The binder covers a varied surface on its target, an IrrE N-terminal-like domain-containing protein from a marine sediment metagenome. One part is a largely nonpolar helix end and loop. Beside it runs a second loop leading into a pair of prolines, and farther along lie helices rich in charged side chains.

Target sequence: MKIKVPPTIKVLSHTYNVRFDTKDLVANGAMGLTRHLHQEIILDGVNVPPSELNQTFLHELLHIVERHFCLKLGDDDIDRISEGMAVVLFDNLGIELDWSGIKEE

Starting binder sequence: QRQREKKEKLEEFLKEEYRIFAELFAELRENPSEETIEKLKEQRERLQEEFSELSEKIDDDDDDDDFRLSQRARYRRIQRSYDYFIKKAEQ

The binder meets this surface with its first and third helices. Nothing here is measured: the structures are predicted, and each effect comes from comparing computed interfaces. Every variant is built on the best design so far, the working design, and judged against it. Replacements are always in the binder, and the residues they contact are the target's.

What do Leu69→Tyr and Ser70→Asn do? Both sit in helix 3, where Leu69 grazes target Arg80 and Ser70 grazes Asp76 and Asp79.

Result: predicted binding is about the same, and the working design stands. Tyr69 rests against Arg80 and hydrogen bonds to Glu83, while Asn70 stays peripheral. The added contacts bring no evident advantage.

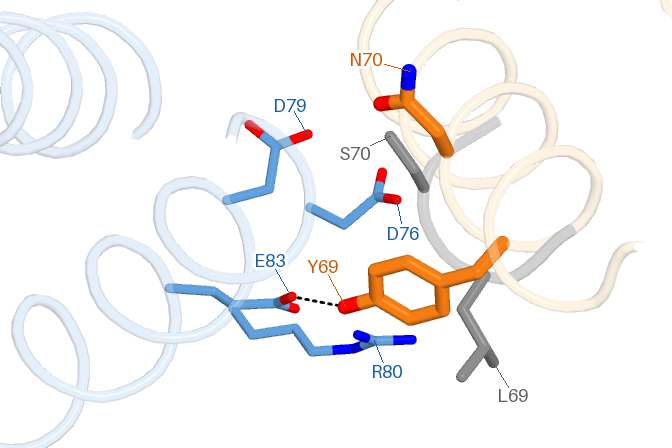
Leu69→Tyr and Ser70→Asn by target Asp76, Asp79, Arg80 and Glu83, with old side chains gray, new ones orange and target residues blue. Dashes in these pictures mark polar contacts in a single prediction; the discussion ignores those that don't recur across predictions.

How does the binder take Phe21→Gln and Asp66→Trp? Phe21, in helix 1, lies against target Asn47. Asp66, in helix 3, sits near the similarly charged Asp76.

Result: no real change is expected, so neither is kept. Gln21 has no lasting contact, and Trp66 leans on Arg80. Relief from charge repulsion may offset the lost packing, or both may matter little.

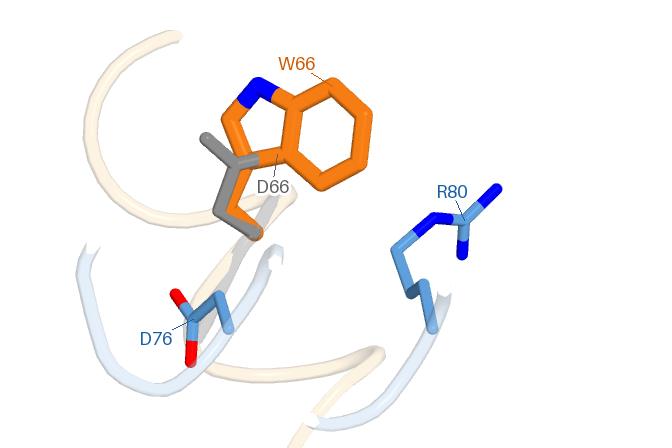
Asp66→Trp near target Asp76 and Arg80.

What about Asp66→Tyr with Phe85→Met? Asp66 neighbors target Asp76, while Phe85, late in helix 3, covers Asn47, Val48 and Pro49.

Result: a large predicted loss. Tyr66 only brushes Asp76, and Met85 retains just Pro49. Since position 66 has already accommodated an aromatic residue, the likelier cause is trading the broad ring at 85 for a flexible chain.

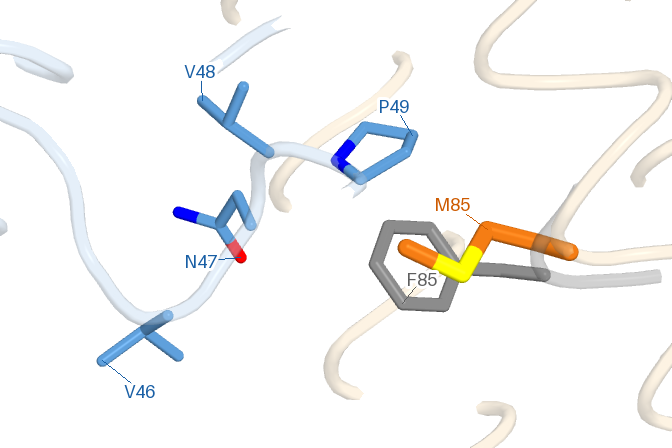
Phe85→Met beside target Val46, Asn47, Val48 and Pro49.

What follows from Ala22→Leu and Ser81→Gly? Ala22, in helix 1, touches target Val26, and Ser81, in helix 3, touches Pro49.

Result: the variant is expected to be a far weaker binder, and it has no reliable placement on the target. Leucine may crowd a close approach to Val26, while glycine removes a side chain and can loosen a helix.

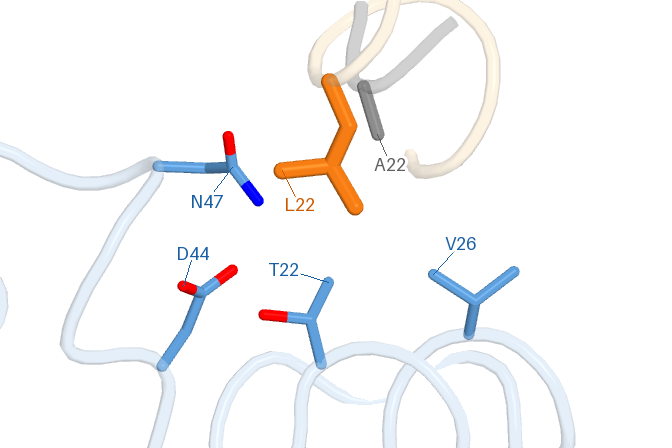
Ala22→Leu among target Thr22, Val26, Asp44 and Asn47.

How do Arg19→Leu and Phe67→Gln fare? Arg19, in helix 1, lies along target Val26 and hydrogen bonds to the backbone of Ala27. Phe67, in helix 3, has no consistent partner.

Result: the pair is predicted to impair binding severely. The binder shifts, leaving Leu19 in faint contact with Val26 and Gln67 skimming a different patch, including Leu33 and His36. Leucine cannot make arginine's hydrogen bond, which may have helped fix the position.

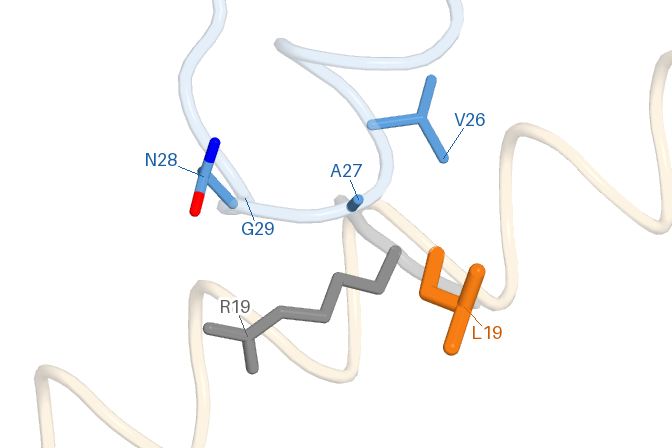
Arg19→Leu near target Val26, Ala27, Asn28 and Gly29.

What happens with Lys15→Val and Ala22→His? These helix 1 residues rest on target Gly29 and Val26, respectively.

Result: a large predicted loss, with no dependable bound structure. Both variants that enlarge Ala22 fare badly, suggesting limited room there, although each carries a second replacement. Valine may also be too short to reach Gly29.

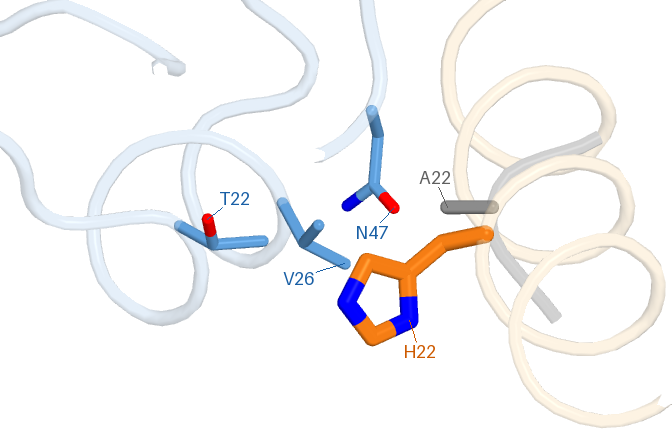
Ala22→His near target Thr22, Val26 and Asn47.

Where do Phe21→Thr and Leu69→Trp lead? Phe21 contacts target Asn47, and Leu69 just reaches Arg80.

Result: the pair is predicted to improve binding and enters the working design. Thr21 makes no regular contact, but Trp69 spreads over Asp79 and Arg80, and binder Arg19 adds a hydrogen bond to the backbone of Val26. Tryptophan's broad ring suits an arginine's flat, charged end, a plausible source of the gain, though the replacements are not separated.

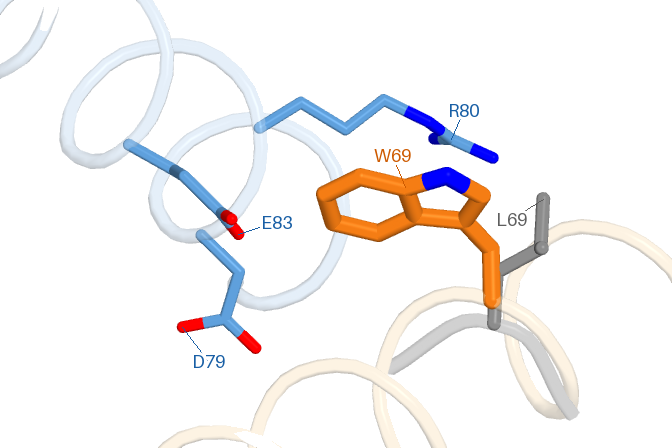
Leu69→Trp beside target Asp79, Arg80 and Glu83.

What comes of Arg29→Val and Arg77→Phe? Binder Arg29, in helix 1, hydrogen bonds to target Asn47. Arg77, in helix 3, lies against Met31, Glu52 and Gln55, forms a salt bridge with Glu52, and hydrogen bonds to its backbone and to Thr56.

Result: this is expected to hurt greatly, and the complex cannot be modelled with confidence. Neither new side chain can donate a hydrogen bond, so both polar attachments are probably lost.

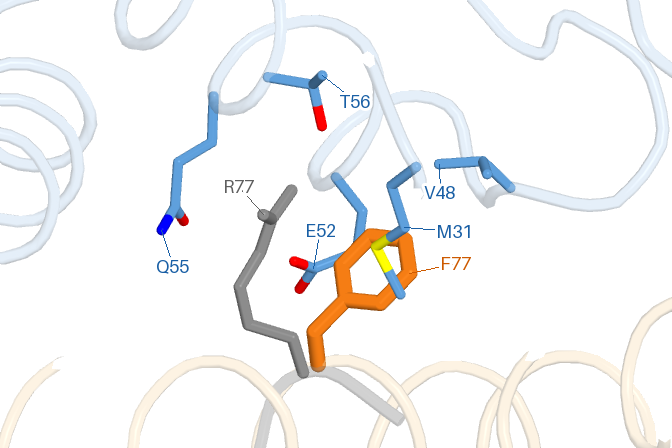
Arg77→Phe, overlaid on the earlier design's pose, among target Met31, Val48, Glu52, Gln55 and Thr56.

And if Arg29→Val comes with Phe25→Ile? Both helix 1 residues meet target Asn47, Phe25 by packing and Arg29 by a hydrogen bond.

Result: again a large predicted loss. Ile25 still touches Asn47, but Val29 has no stable partner, and helix 1 loses contacts with target Val26 and Gly29. With Arg77 intact this time, suspicion falls on removing Arg29, though Ile25 may contribute.

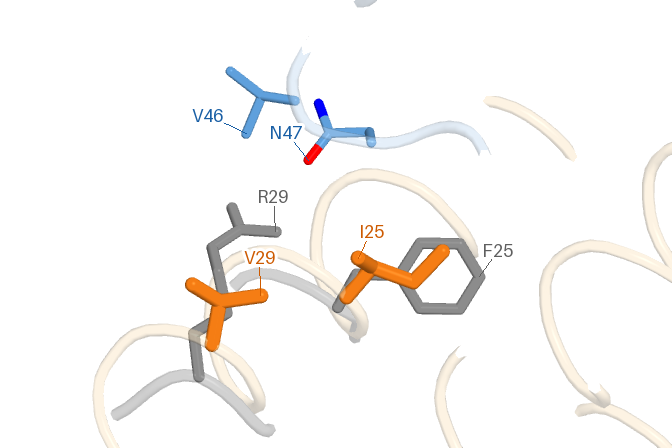
Phe25→Ile and Arg29→Val by target Val46 and Asn47.

What is the effect of Tyr18→Glu and Arg76→Val? Tyr18, in helix 1, covers target Val26, Gly29, Ala30 and Met31 and hydrogen bonds to Asp44. Binder Arg76, in helix 3, forms a salt bridge with Glu83.

Result: a much weaker binder is expected, with no trustworthy pose. Glutamate puts a negative charge near Asp44 and a nonpolar patch, and valine gives up the salt bridge. Either could be costly.

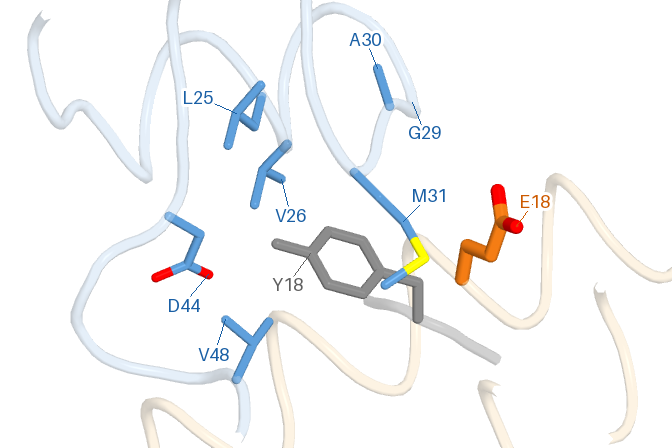
Tyr18→Glu among target Leu25, Val26, Gly29, Ala30, Met31, Asp44 and Val48.

How do Lys15→Phe and Tyr84→Glu play out? Lys15 touches target Gly29, while Tyr84, in helix 3, lies over Pro49 and Pro50.

Result: they are predicted to impair binding heavily, leaving the binder's position uncertain. Prolines pack well against aromatic rings, and glutamate is likely a poor substitute. Phe15 may share the blame.

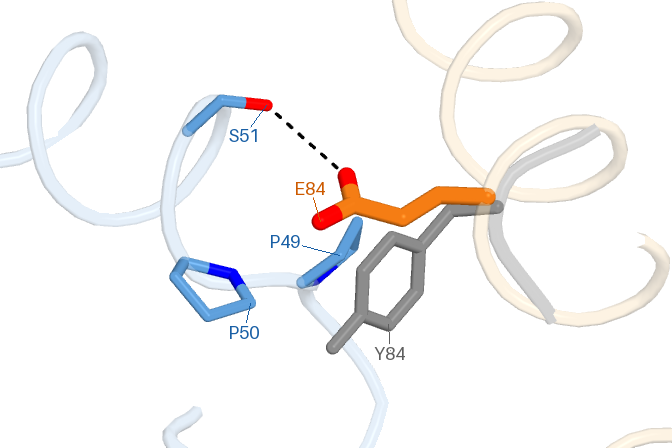
Tyr84→Glu near target Pro49, Pro50 and Ser51.

What do Ile78→Trp and Phe85→Arg bring? In helix 3, Ile78 brushes target Met31, and Phe85 sits on Asn47, Val48 and Pro49.

Result: a large predicted loss, and no convincing complex emerges. Arginine may be ill suited to this uncharged stretch of loop, or tryptophan may be too bulky.

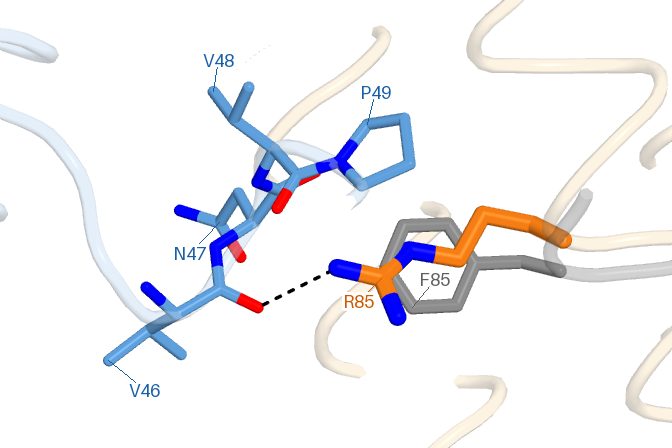
Phe85→Arg beside target Val46, Asn47, Val48 and Pro49.

What changes with Arg74→Lys and Tyr84→Trp? Arg74, in helix 3, has only glancing contact with target Asp79. Tyr84 covers Pro49 and Pro50.

Result: a predicted gain, and both join the working design. Lys74 forms a salt bridge with Asp79, and Trp84 offers the prolines a larger ring; either may help. Binder Arg29 also gains a hydrogen bond to the backbone of Val46, while Phe85 lets go of Pro49.

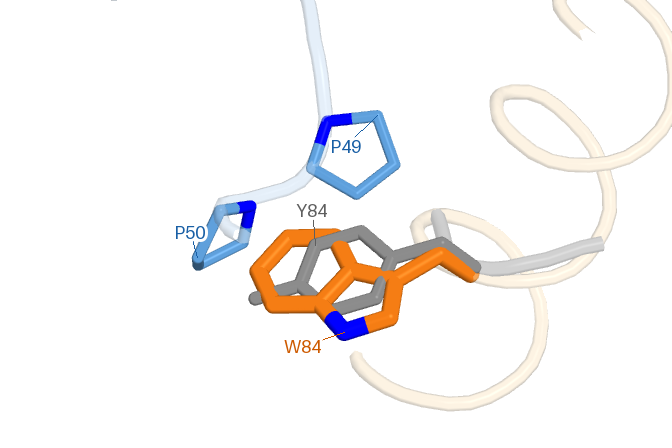
Tyr84→Trp by target Pro49 and Pro50.

How does the design respond to Lys57→Leu and Trp69→Val? Lys57, in helix 2, has no regular target contact, whereas Trp69 rests on Arg80.

Result: the pair is expected to hurt badly. Leu57 likewise makes no contact, Val69 hardly reaches Arg80, and binder Arg19 loses its hydrogen bond to Val26. This supports a role for the large ring at 69, although an effect of Leu57 on the fold remains possible.

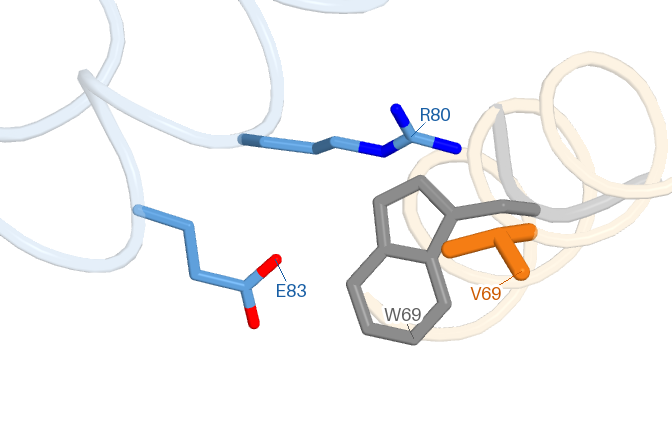
Trp69→Val near target Arg80 and Glu83.

What about Tyr18→His with Ile78→Trp? Tyr18 now spans target Leu25, Val26 and Gly29 through Met31, and hydrogen bonds to Asp44. Ile78 grazes Met31.

Result: the variant is expected to be a weaker binder. His18 keeps the Asp44 bond and adds one to the backbone of Ala30, but its smaller ring leaves Gly29 and Met31, and binder Arg19 loses its backbone hydrogen bonds. Trp78 settles on Met31 in an intact complex, which points to Arg85 as the main trouble in their earlier pairing.

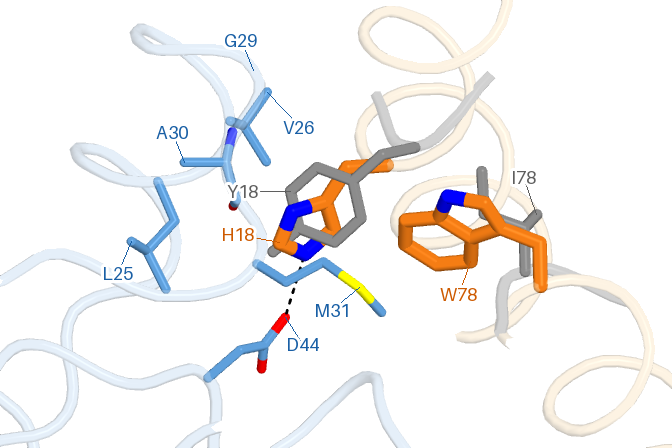
Tyr18→His and Ile78→Trp among target Leu25, Val26, Gly29, Ala30, Met31 and Asp44.

Where do Arg29→Tyr and Phe85→Tyr leave the design? Binder Arg29 hydrogen bonds to target Asn47 and the backbone of Val46, and Phe85 contacts Asn47 and Val48.

Result: a large predicted loss, without a credible bound arrangement. Tyrosine probably cannot reproduce arginine's flexible reach to the loop, though the hydroxyl added at 85 may also interfere.

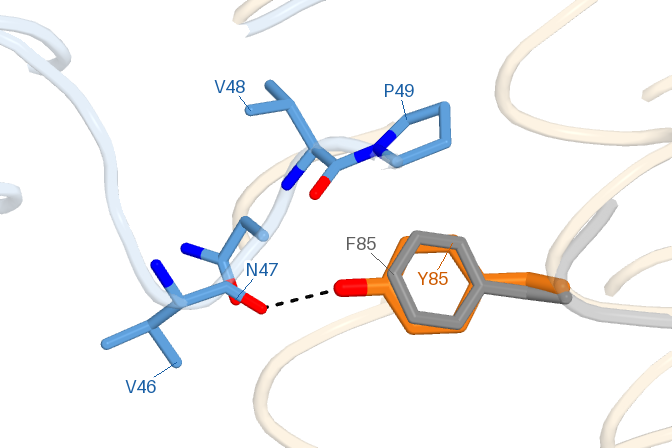
Phe85→Tyr beside target Val46, Asn47, Val48 and Pro49.

What happens under Arg19→Asn and Trp84→Leu? Arg19 lies on target Val26 and hydrogen bonds to the backbones of Val26 and Ala27. Trp84 covers the two prolines.

Result: these are predicted to impair binding sharply, and no pose is well supported. Asparagine is polar but probably too short to stand in for arginine, while leucine lacks a flat face for the prolines.

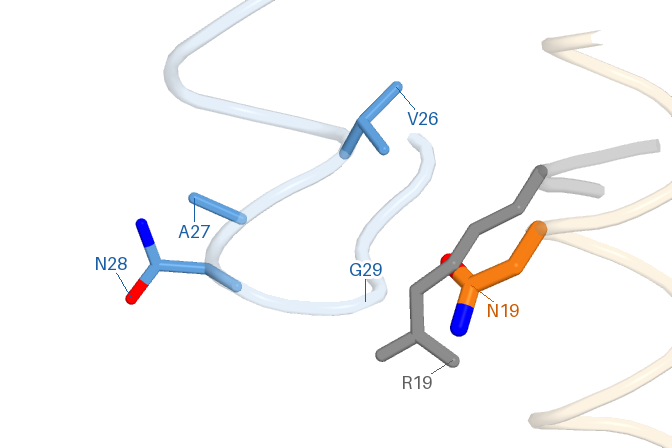
Arg19→Asn near target Val26, Ala27, Asn28 and Gly29.

How do Tyr18→Phe and Phe85→Tyr compare with the working design? Tyr18 covers the patch from target Leu25 to Met31 and bonds to Asp44, while Phe85 touches Asn47 and Val48.

Result: a predicted loss. Phe18 keeps Gly29 through Met31 but loses Leu25, Val26 and the Asp44 bond, suggesting that the hydroxyl helps seat the ring. Tyr85 hydrogen bonds to the backbones of Val46 and Asn47. Because the complex holds here, Tyr29 looks the likelier cause of the earlier, larger loss.

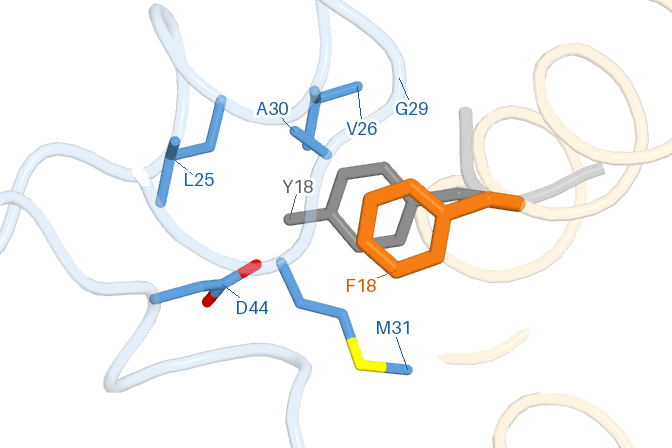
Tyr18→Phe among target Leu25, Val26, Gly29, Ala30, Met31 and Asp44.

What do Asp66→Gly and Ala73→Ile do? Asp66 forms a salt bridge with target Arg80 but also presses against the negatively charged Asp76. Ala73, in helix 3, scarcely reaches Glu83.

Result: the pair is expected to help, and both are kept. Ile73 packs against Arg80 and Glu83, while Gly66 makes only light contact. Nearby, the backbone of binder Phe67 hydrogen bonds to Asp76, and Ser70 meets Asp79. Isoleucine may fill a gap while glycine lets the helix settle closer. Earlier variants lacking Asp66 show no gain, so removing its charge may not be enough.

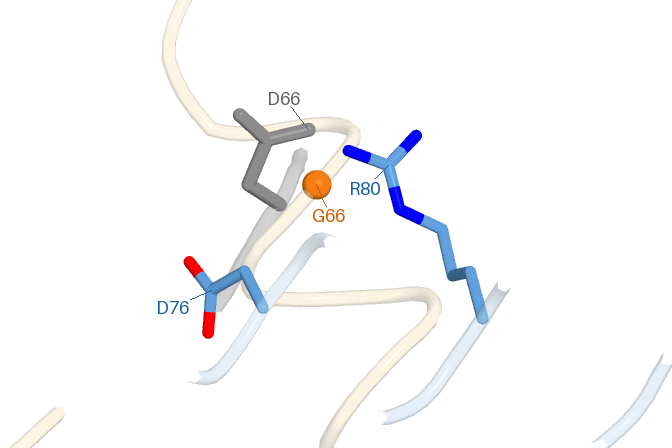
Asp66→Gly near target Asp76 and Arg80.

That variant is the best overall, carrying Phe21→Thr, Asp66→Gly, Leu69→Trp, Ala73→Ile, Arg74→Lys and Tyr84→Trp. It is expected to be a far stronger binder than the starting design, and its interface is modelled with confidence.

Final binder sequence: QRQREKKEKLEEFLKEEYRITAELFAELRENPSEETIEKLKEQRERLQEEFSELSEKIDDDDDDDGFRWSQRIKYRRIQRSYDWFIKKAEQ

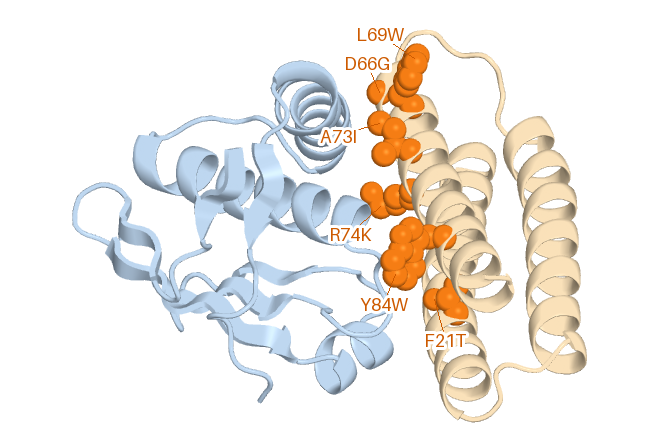
The final complex, with the target pale blue, the binder pale orange and side chains that differ from the start as orange spheres.

What does this target want from a binder? Since the replacements come in pairs, each preference is an inference. On helix 1, the predictions favor tyrosine at 18, with its ring on the nonpolar patch and its hydroxyl at target Asp44. They favor long hydrogen bond donors at 19 and 29, where arginines reach the target's backbone, and a small residue at 22 against target Val26. Binder Lys15 and Phe25 are best retained, while position 21 can do without its ring.

On helix 3, they favor keeping Arg77 at target Glu52 and Thr56, with Ser81 and aromatic residues at 84 and 85 along the loop and prolines. Against the target's charged helix, they favor broad packing on Arg80 from Trp69 and Ile73, a lysine at 74 for Asp79, and glycine at 66 beside Asp76. The changes to avoid are shortening the anchoring arginines, crowding position 22, and exchanging the rings at 18, 69, 84 and 85 for smaller or charged side chains.